# Substitutions in a minibinder against 2-dehydropantoate 2-reductase

The starting design was a helical minibinder of 93 residues, modelled against 2-dehydropantoate 2-reductase from Paraburkholderia. All structures and binding outcomes here were computed, and none was measured.

Target: MKLALFGAGAVGGYLASRLIAGGGHDVSIIARGAHLAAIRASGLTILSGTERSVTHPAAATDTPADLPAQDIVFVTLKAFAQADAAEAIAALRGAAGWVVFVANGIPWWWRHGTGSRGPLPLVDPGARLWNTVRPEHVLGCVVYSANEIAAPGVIRHSGQNRWIAGEPDGTLTGRLQTTVSLLAHTGLAAEACTDLRREIWMKVSRNVPLNVVCALTRLPIDALRGVPGLENLCLQLADEVAAIARACGMQIGDAPARIRAALANGGAPADAPPWRGIKPSMLQDVLHRAPLETEAIVGQVRQIGEEAGVPCPAITTVLALLRGLALAPRLEDADADSLT

Starting binder: DDISDLIDDFFDFLSSYFYELFYNSDNDELYRRYADLVDLYLEYRRNGGRGAEELREDVLEFIDALQEDISRSSRFSDEFRDRVQRYYDALSR

Predicted structure:
């Protein structure tokens, strides 16, 4: 099959390396800048513990139009970048192909098949994805995999590989089975699900407390419990996310309990890196002065809660702070430019 | 002494493999037990290792609950399953 990775960052690069190593497919990567240049020059490097592997895509480009039509397009772009790529994604999909969206937060296709008004302006401005990619060609995928870009063309994988794919409408289809089998063949823990919206909200219930508080404080997960008030804030955020899920008819269980367990985990051995010092993806973005997934992870969650009449004061407060935090690098850069 | 070392080793193991639980289980009771168990361990550490026998019993109860989850799922690694069993055997003596 012809497989394209639309985005080769922490998650997309790891997936691409696994698909290439699994063999039997033409894997192409869409990437930009120094990361693309490094992949072209030296291939895609994965660091995992003491192991190092290098894989070489069939093509690596910043120009999707140069690629032939693809059987499957994996979109691993950050949510804020997806709408601008909508036409390129749609053009890249072969007539019998489909698109798998692998991103954090609430996806643009969220309302497909629900009877509600479809597009979500916060994550799909101008309904570009809704109108060009179209949700009937889409699978969703929730990923638990600890990855970070260590250098251009180099990705560090530090744990887990759980990949949960599903149809927006919850049906078990041939394209879903093909996608899950493809992922499982690479050694990923891949599974099909019949309630992908619940799985998305399960991950959001982890991301809103942990990603947000770490980003705002610049602290790794294991440091949060040591600062007065931060554990309670994380638990309050988790509780608000769960309340919104219940109002939307989703049972995600005891989200505060899951967050309490994550924050309690402070006894990591001196030589065991995976949890000690872990920086969630949003904190990584802050430290690299990169754009944040503020709206997909938090803003859209607050909007859904507001529409459902659910009080979410903690989410509302941290959203305002995140929006301010996201602005600061641009103001700092503008000040530096004006010193001429 | 031996019990204290085994307890410390278990918590080092459990913490370094927390991702097995966090990424592979939706069992909220396990998460509550884990958080409670870590609180007990921190108190044990604060007390200079006093109360090792009570903590051993709490650890064994947690391992029983964890092994129930492991038996129902293929998502946990063989290494994790084997290490959990080895700690159960050692702490049960």
């Amino acid at each position: 099959m012809k497989l394209a990775l639309f985005g080769a960052g922490a998650v997309g690069g790891y997936l691409a390396s696994r698909l290439i190593a699994g063999g039997g497919h033409d894997v192409s990567i869409i990437a930009r800048g120094a990361h693309l240049a490094a992949i072209r020059a030296s291939g895609l490097t994965i660091l995992s513990g003491t192991e190092r592997s290098v894989t070489h895509p069939a093509a690596a480009t910043d120009t999707p139009a140069d690629l032939p039509a693809q059987d499957i397009v994996f979109v691993t772009l950050k949510a804020f970048a997806q709408a601008d790529a909508a036409e390129a994604i749609a053009a890249l999909r072969g007539a019998a192909g489909w698109v798998v969206f692998v991103a954090n937060g609430i996806p643009w296709w969220w309302r497909h098949g629900t009877g509600s008004r479809g597009p979500l302006p916060l994550v799909d401005p101008g309904a570009r994805l809704w109108n060009t990619v179209r949700p009937e060609h889409v699978l969703g995928c929730v990923v638990y995999s600890a990855n970070e870009i260590a250098a251009p063309g180099v990705i560090r994988h530090s744990g887990q590989n759980r990949w949960i794919a599903g149809e927006p409408d919850g049906t078990l289809t041939g394209r879903l089975q093909t996608t899950v089998s493809l992922l499982a063949h690479t050694g990923l823990a891949a599974e099909a699900c019949t309630d992908l919206r619940r799985e998305i909200w399960m991950k959001v219930s982890r991301n809103v407390p942990l990603n947000v508080v770490c980003a705002l404080t610049r602290l790794p997960i294991d440091a949060l419990r040591g600062v007065p008030g931060l554990e309670n804030l994380c638990l309050q955020l988790a509780d608000e996310v769960a309340a919104i899920a219940r109002a939307c008819g989703m049972q995600i269980g005891d989200a505060p309990a899951r967050i309490r367990a994550a924050l309690a985990n402070g006894g990591a051995p001196a030589d065991a890196p995976p949890w000690r010092g872990i920086k969630p993806s949003m904190l990584q973005d802050v430290l690299h002065r990169a754009p944040l997934e503020t709206e997909a992870i938090v803003g859209q969650v607050r909007q859904i809660g507001e529409e459902a009449g659910v009080p979410c004061p903690a989410i509302t407060t941290v959203l305002a702070l995140l929006r301010g935090l996201a602005l600061a690098p641009r103001l700092e850069d503008a000040d530096a430019d004006s010193l001429t | 002494d031996d019990i204290s070392d085994l307890i410390d080793d278990f918590f080092d193991f459990l913490s370094s493999y927390f991702y097995e639980l966090f990424y592979n289980s939706d069992n909220d009771e396990l998460y509550r037990r884990y958080a409670d168990l870590v609180d007990l361990y921190l108190e044990y550490r604060r007390n200079g290792g006093r109360g090792a026998e009570e903590l051993r019993e709490d650890v064994l109860e947690f391992i029983d609950a964890l092994q129930e989850d492991i038996s129902r799922s293929s998502r946990f690694s063989d290494e994790f399953r084997d290490r959990v069993q080895r700690y159960y055997d050692a702490l049960s003596r």

The binder sat on the target mainly through its first two helices. From helix 1, Phe18 and Phe22 lay against the target's Ala262 and Trp275, while Tyr23 reached Tyr144 and Gln160. Helix 2 ran along the target helix carrying Arg258 and Arg260, forming salt bridges through Asp28, Arg32, Asp36 and Asp39. Throughout, residues numbered above 93 are the target's and the rest are the binder's. Each mutant was compared with the template, the best design up to that point.

1. The short version for F18L/D28N/A35V was much weaker predicted binding. The mutant could not be placed reliably, so only the old contacts offer clues. Phe18 had covered the target's Ala261, Ala262, Asn265 and Trp275, a patch that leucine would probably fill less well. Asparagine also removed the charge with which Asp28 had paired with Arg258.

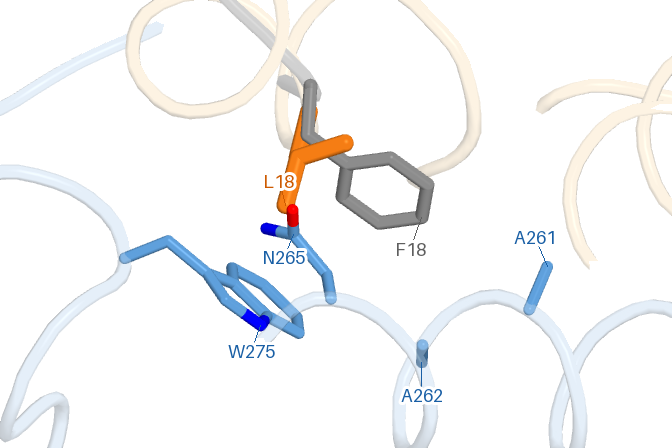
F18L laid onto the template's pose near Ala261, Ala262, Asn265 and Trp275, with the old side chain gray, the new one orange and target residues blue. Dashes in these pictures mark polar contacts in a single prediction; a bond that most other predictions lack is treated as absent in the text.

2. With R32L/V38E/R75Y, computed binding went sharply down, and no convincing complex emerged. The binder gave up both arginines that had bridged to target acids, Arg32 to Asp254 and Arg75 to Glu191. Glutamate also brought a charge to where Val38 had rested on Ala264. Any of these could have been costly.

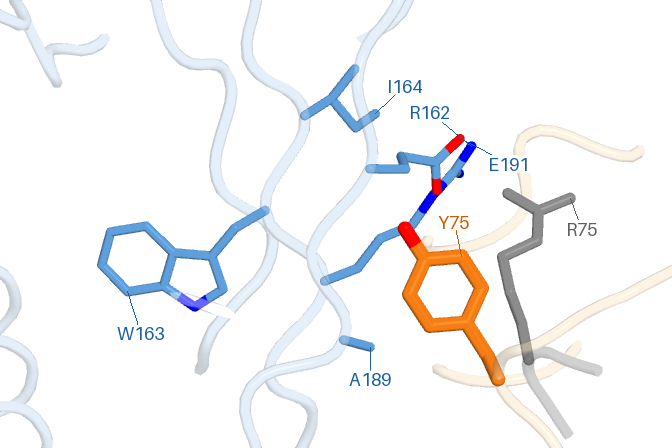
R75Y superposed on the template's pose near the target's Arg162 and Glu191.

3. D28N/A35W/R75W appeared to impair modelled binding severely, leaving the binder's position uncertain. The charges that had paired with the target's Arg258 and Glu191 were gone. Ala35 had sat directly against Arg260, where there may be little room for an indole ring.

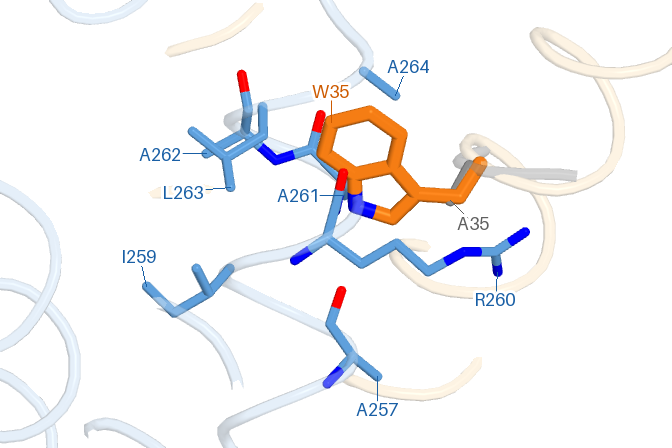
A35W overlaid on the template's pose beside target residues Ala257, Arg260, Ala261 and Ala264.

4. Carrying D12Y/E20W/Y23D, the binder was improved in predicted binding, and this mutant became the template. Asp23 kept the contact with the target's Tyr144 and the backbone hydrogen bond to Arg162, and added a salt bridge to Arg206. Where Asp12 had only grazed Pro269, Tyr12 lay against Ala272 and Pro273. Trp20, like the glutamate before it, merely brushed Gln160. Elsewhere, Tyr19 gained contact with Trp275 and Ser15 lost a hydrogen bond to Asn265. The new ion pair and the ring against proline are both plausible contributors, but their effects could not be separated.

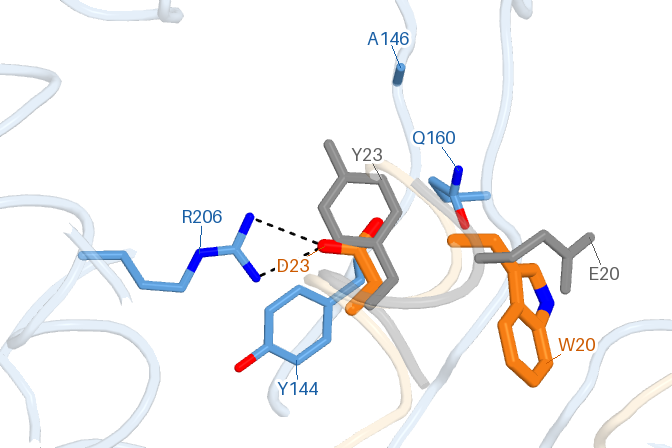
Y23D and E20W with the target's Tyr144, Gln160 and Arg206.

5. The N24R/D26E/Y41R mutant was predicted to bind far less tightly than the template and had no dependable placement. Arg24 put a positive charge near the target's Arg162, which Asn24 had only skimmed. The longer Glu26 may have strained the salt bridge that Asp26 had made with Arg198, and Y41R removed a ring from Pro269.

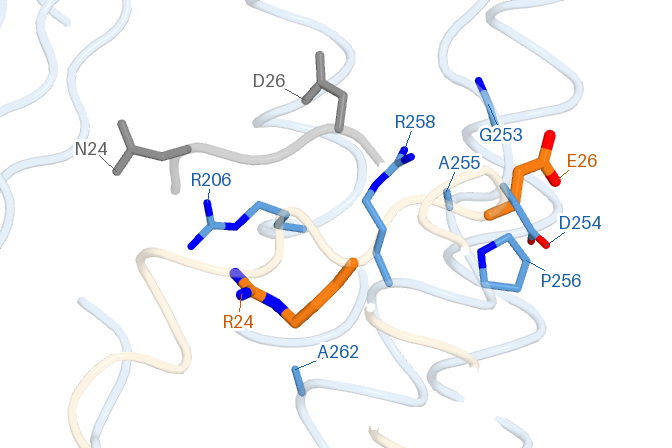
N24R and D26E set on the template's pose, with target residues including Arg206, Asp254 and Arg258.

6. For S16T/W20E/D23Y, the direction of predicted binding was steeply downward. Restored Tyr23 touched the target's Tyr144 and Gln160 but could not pair with Arg206. Glu20 made no lasting contact, and Thr16 settled against Pro274. On helix 2, Asp36 and Asp39 both lost their bridges to Arg260. Tyr12 was still present, so it was not enough to sustain the earlier gain in this combination.

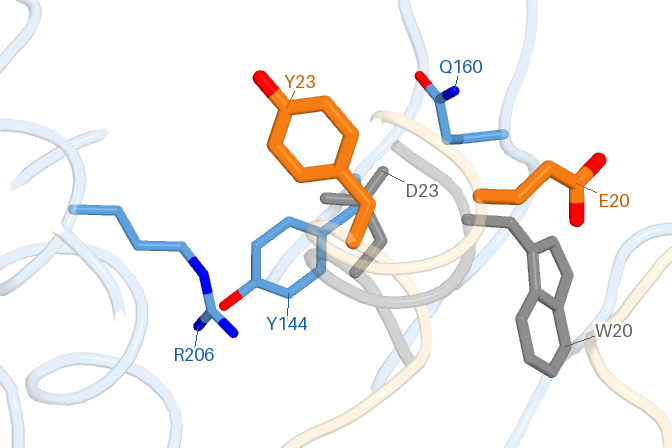
D23Y and W20E beside the target's Tyr144, Gln160 and Arg206.

7. Y12S/F22T/Y31H likely made binding much worse. Ser12 let go of the target loop at Ala272 and Pro273. Phe22 had nestled among Arg206, Leu210, Arg258 and Ala262, with a backbone hydrogen bond to Arg206, and threonine kept only Arg258 and Ala262. His31 retained the tyrosine's partners, Arg258 and Ala261, so the contacts point more to positions 12 and 22. Phe18 also shifted from Ala261 toward Ile221 and Ile278, and Arg75 lost its bridge to Glu191.

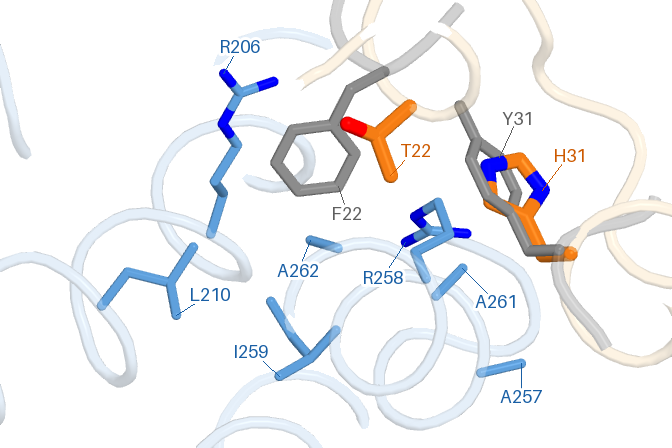
F22T and Y31H among the target's Arg206, Leu210, Arg258, Ala261 and Ala262.

8. F22L/R32W/Y41N put computed binding far below the template's, with no trustworthy model of the complex. The substitutions removed the ring beside the target's Leu210, the charge paired with Asp254 and the ring on Pro269. The damage could have come from any or all of them.

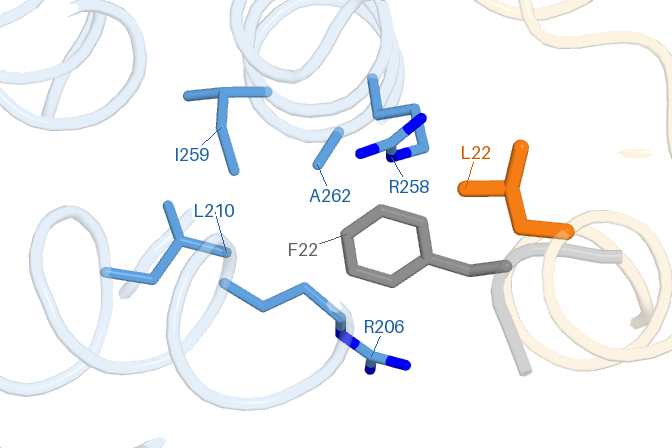
F22L superposed on the template's pose near the target's Arg206, Leu210, Arg258 and Ala262.

9. Y19R/F22L/R75P appeared to weaken predicted binding greatly. Leu22 held only the target's Ala262, suggesting that hydrophobicity without phenylalanine's reach is insufficient here. Tyr19 had rested on Trp275 and Ile278, whereas Arg19 just skirted Asn265 and Trp275. Pro75 gave up the salt bridge to Glu191, and Phe18 slipped off Ala262.

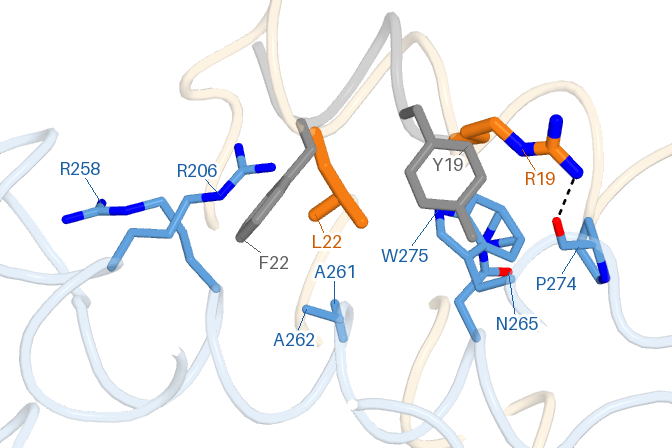
F22L and Y19R with the target's Arg206, Arg258, Ala262, Asn265 and Trp275.

10. With F18Y/W20H/F22Y, the binder was badly impaired in modelled binding. Tyr18 kept its neighbours and even added a hydrogen bond to the backbone of the target's Ala262. Tyr22, however, made only glancing contact with Arg206 and Arg258, perhaps because its hydroxyl could not be accommodated near Leu210. His20 had no stable partner, and Asp23 came away from Tyr144.

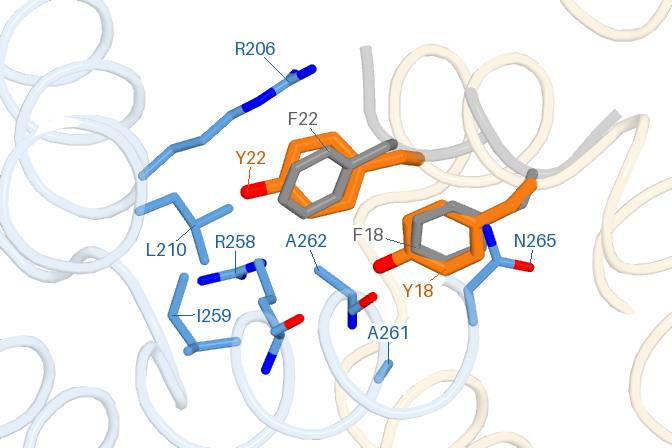
F18Y and F22Y near the target's Arg206, Leu210, Arg258, Ala262 and Asn265.

11. The Y31F/A65L/F76Y mutant was predicted to bind more tightly than the template, and it took over that role. Phe31 lay on the target's Arg258 and Ala261 just as tyrosine had, so the hydroxyl seemed dispensable. Positions 65 and 76 had no persistent target contact before or after. Asp28 picked up Gly253, but that had also happened in poorer mutants. The contacts do not explain the gain, which might reflect packing within the binder.

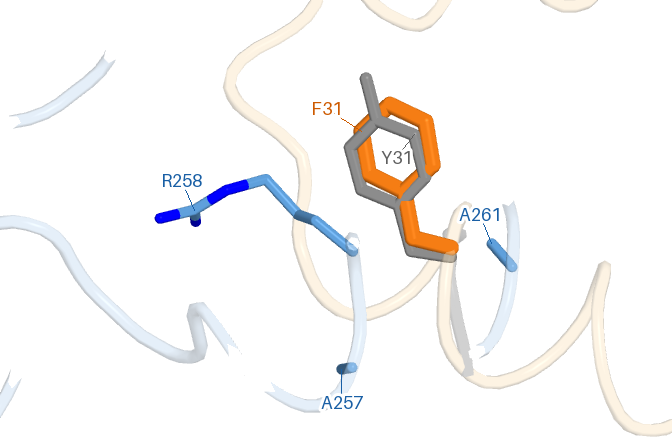
Y31F beside the target's Ala257, Arg258 and Ala261.

12. For S16K/D28P/D36R, the computed direction was strongly downward, and the binder found no convincing position. Asp28 had bridged to the target's Arg258 and hydrogen-bonded to the backbone of Asp254, and proline's side chain can do neither. D36R turned attraction to Arg260 into probable repulsion, while Lys16 put a long, charged chain where serine had met Trp275.

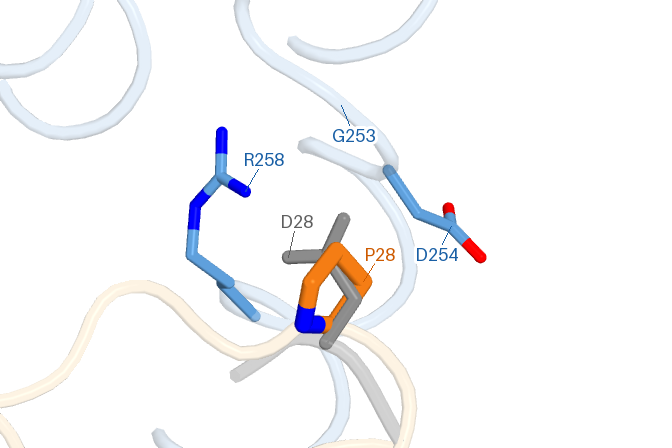
D28P overlaid on the template's pose at the target's Gly253, Asp254 and Arg258.

13. The forecast for Y19G/D23Y/N24T was much poorer binding. Gly19 left no side chain to cover the target's Trp275 and Ile278, and glycine tends to loosen a helix. Ser15 also lost its backbone hydrogen bond to Trp275. Tyr23 touched Arg206 but made no salt bridge, so contact alone may not replace charge there. Thr24, like the asparagine, stayed peripheral.

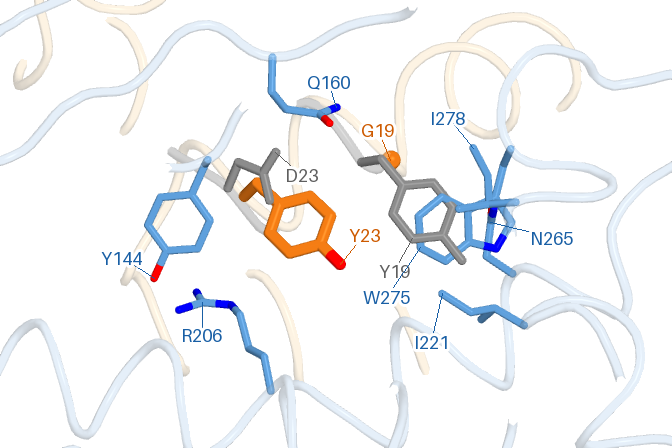
D23Y and Y19G with the target's Tyr144, Gln160, Arg206, Trp275 and Ile278.

14. With D23Q/N24Q/A35K, predicted binding fell a long way, and the complex could not be modelled with confidence. Gln23 was polar but lacked the charge to pair with the target's Arg206. Lys35 may have brought both crowding and repulsion to a spot where alanine had fitted against Arg260 and Ala261.

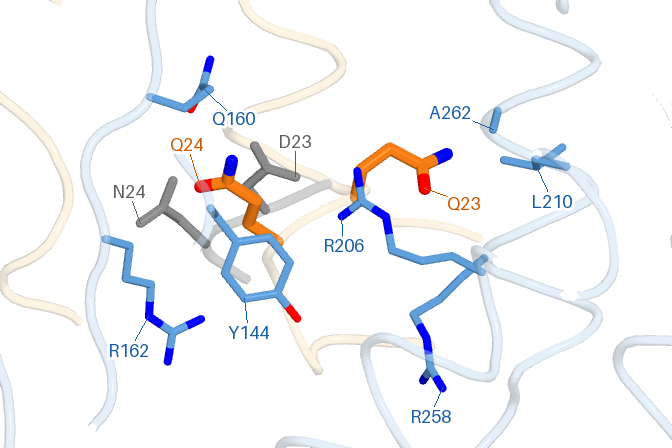
D23Q and N24Q laid onto the template's pose near the target's Tyr144, Gln160, Arg162 and Arg206.

15. F18W/D28V/R32W appeared to be very damaging to computed binding, again leaving the placement unresolved. Losing Asp28 and Arg32 together removed the complementary charges facing the target's Arg258 and Asp254. Tryptophan may also have been too large for Phe18's place on Ala261, Ala262 and Asn265.

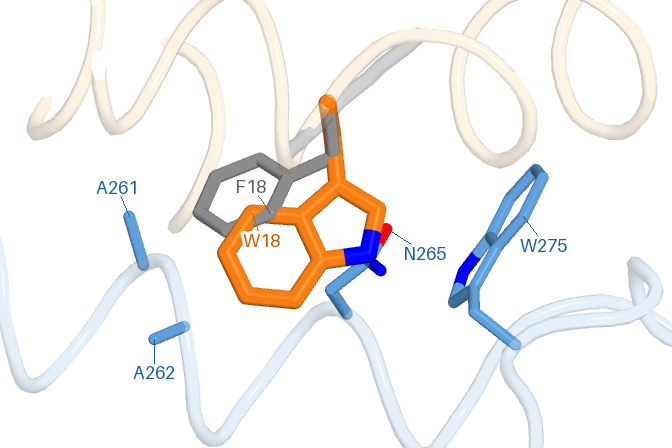
F18W superposed on the template's pose beside the target's Ala261, Ala262, Asn265 and Trp275.

16. Bearing F22I/D23M/R45I, the binder was far weaker in predicted binding. Ile22 lost the target's Leu210 and only grazed its other neighbours. Met23 kept Tyr144 and the backbone bond to Arg162, but not the Arg206 salt bridge. Arg45 had been marginal, and Ile45 made no regular contact. Tyr12, Ser15 and Leu42 also lost contacts, suggesting a wider loosening.

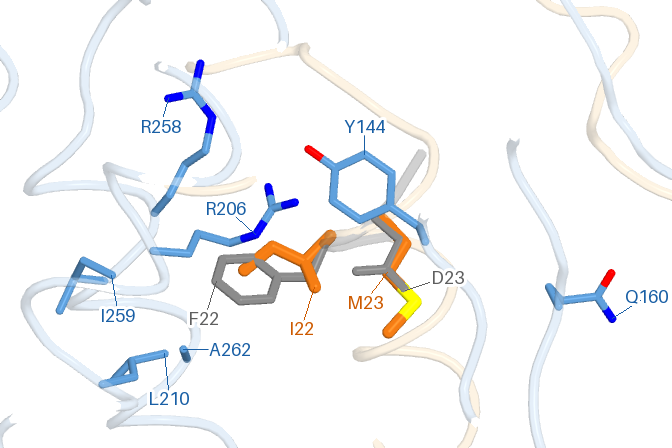
F22I and D23M among the target's Tyr144, Gln160, Arg206, Leu210, Arg258 and Ala262.

The best design overall was mutant 11, carrying D12Y/E20W/Y23D/Y31F/A65L/F76Y relative to the start. It was predicted to bind far better than the starting design, with a confidently modelled interface.

Final binder: DDISDLIDDFFYFLSSYFYWLFDNSDNDELFRRYADLVDLYLEYRRNGGRGAEELREDVLEFIDLLQEDISRSSRYSDEFRDRVQRYYDALSR

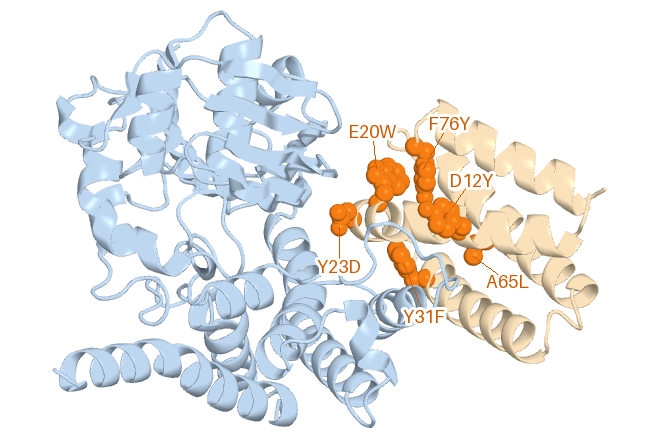
The final complex, with the target pale blue, the binder pale orange and side chains that differ from the start as orange spheres.

Because substitutions always came in threes, the lessons for single positions are inferences. The predictions favor an aromatic face on binder helix 1: Phe22 reaching the target's Leu210 between Arg206 and Arg258, Phe18 over Ala261 and Ala262, Tyr19 on Trp275 and Ile278, and Tyr12 on Pro273. On helix 2, they favor Phe31 against Arg258 and a small residue at 35.

Around this core, they favor binder acids facing the target's arginines: Asp23 to Arg206, Asp26 to Arg198, Asp28 to Arg258, and Asp36 and Asp39 to Arg260. The binder's Arg32 and Arg75 answer Asp254 and Glu191 in turn. They argue against neutralizing or reversing these charges, enlarging Ala35, stripping the ring from position 19, or replacing Phe18 or Phe22, even with another aromatic residue.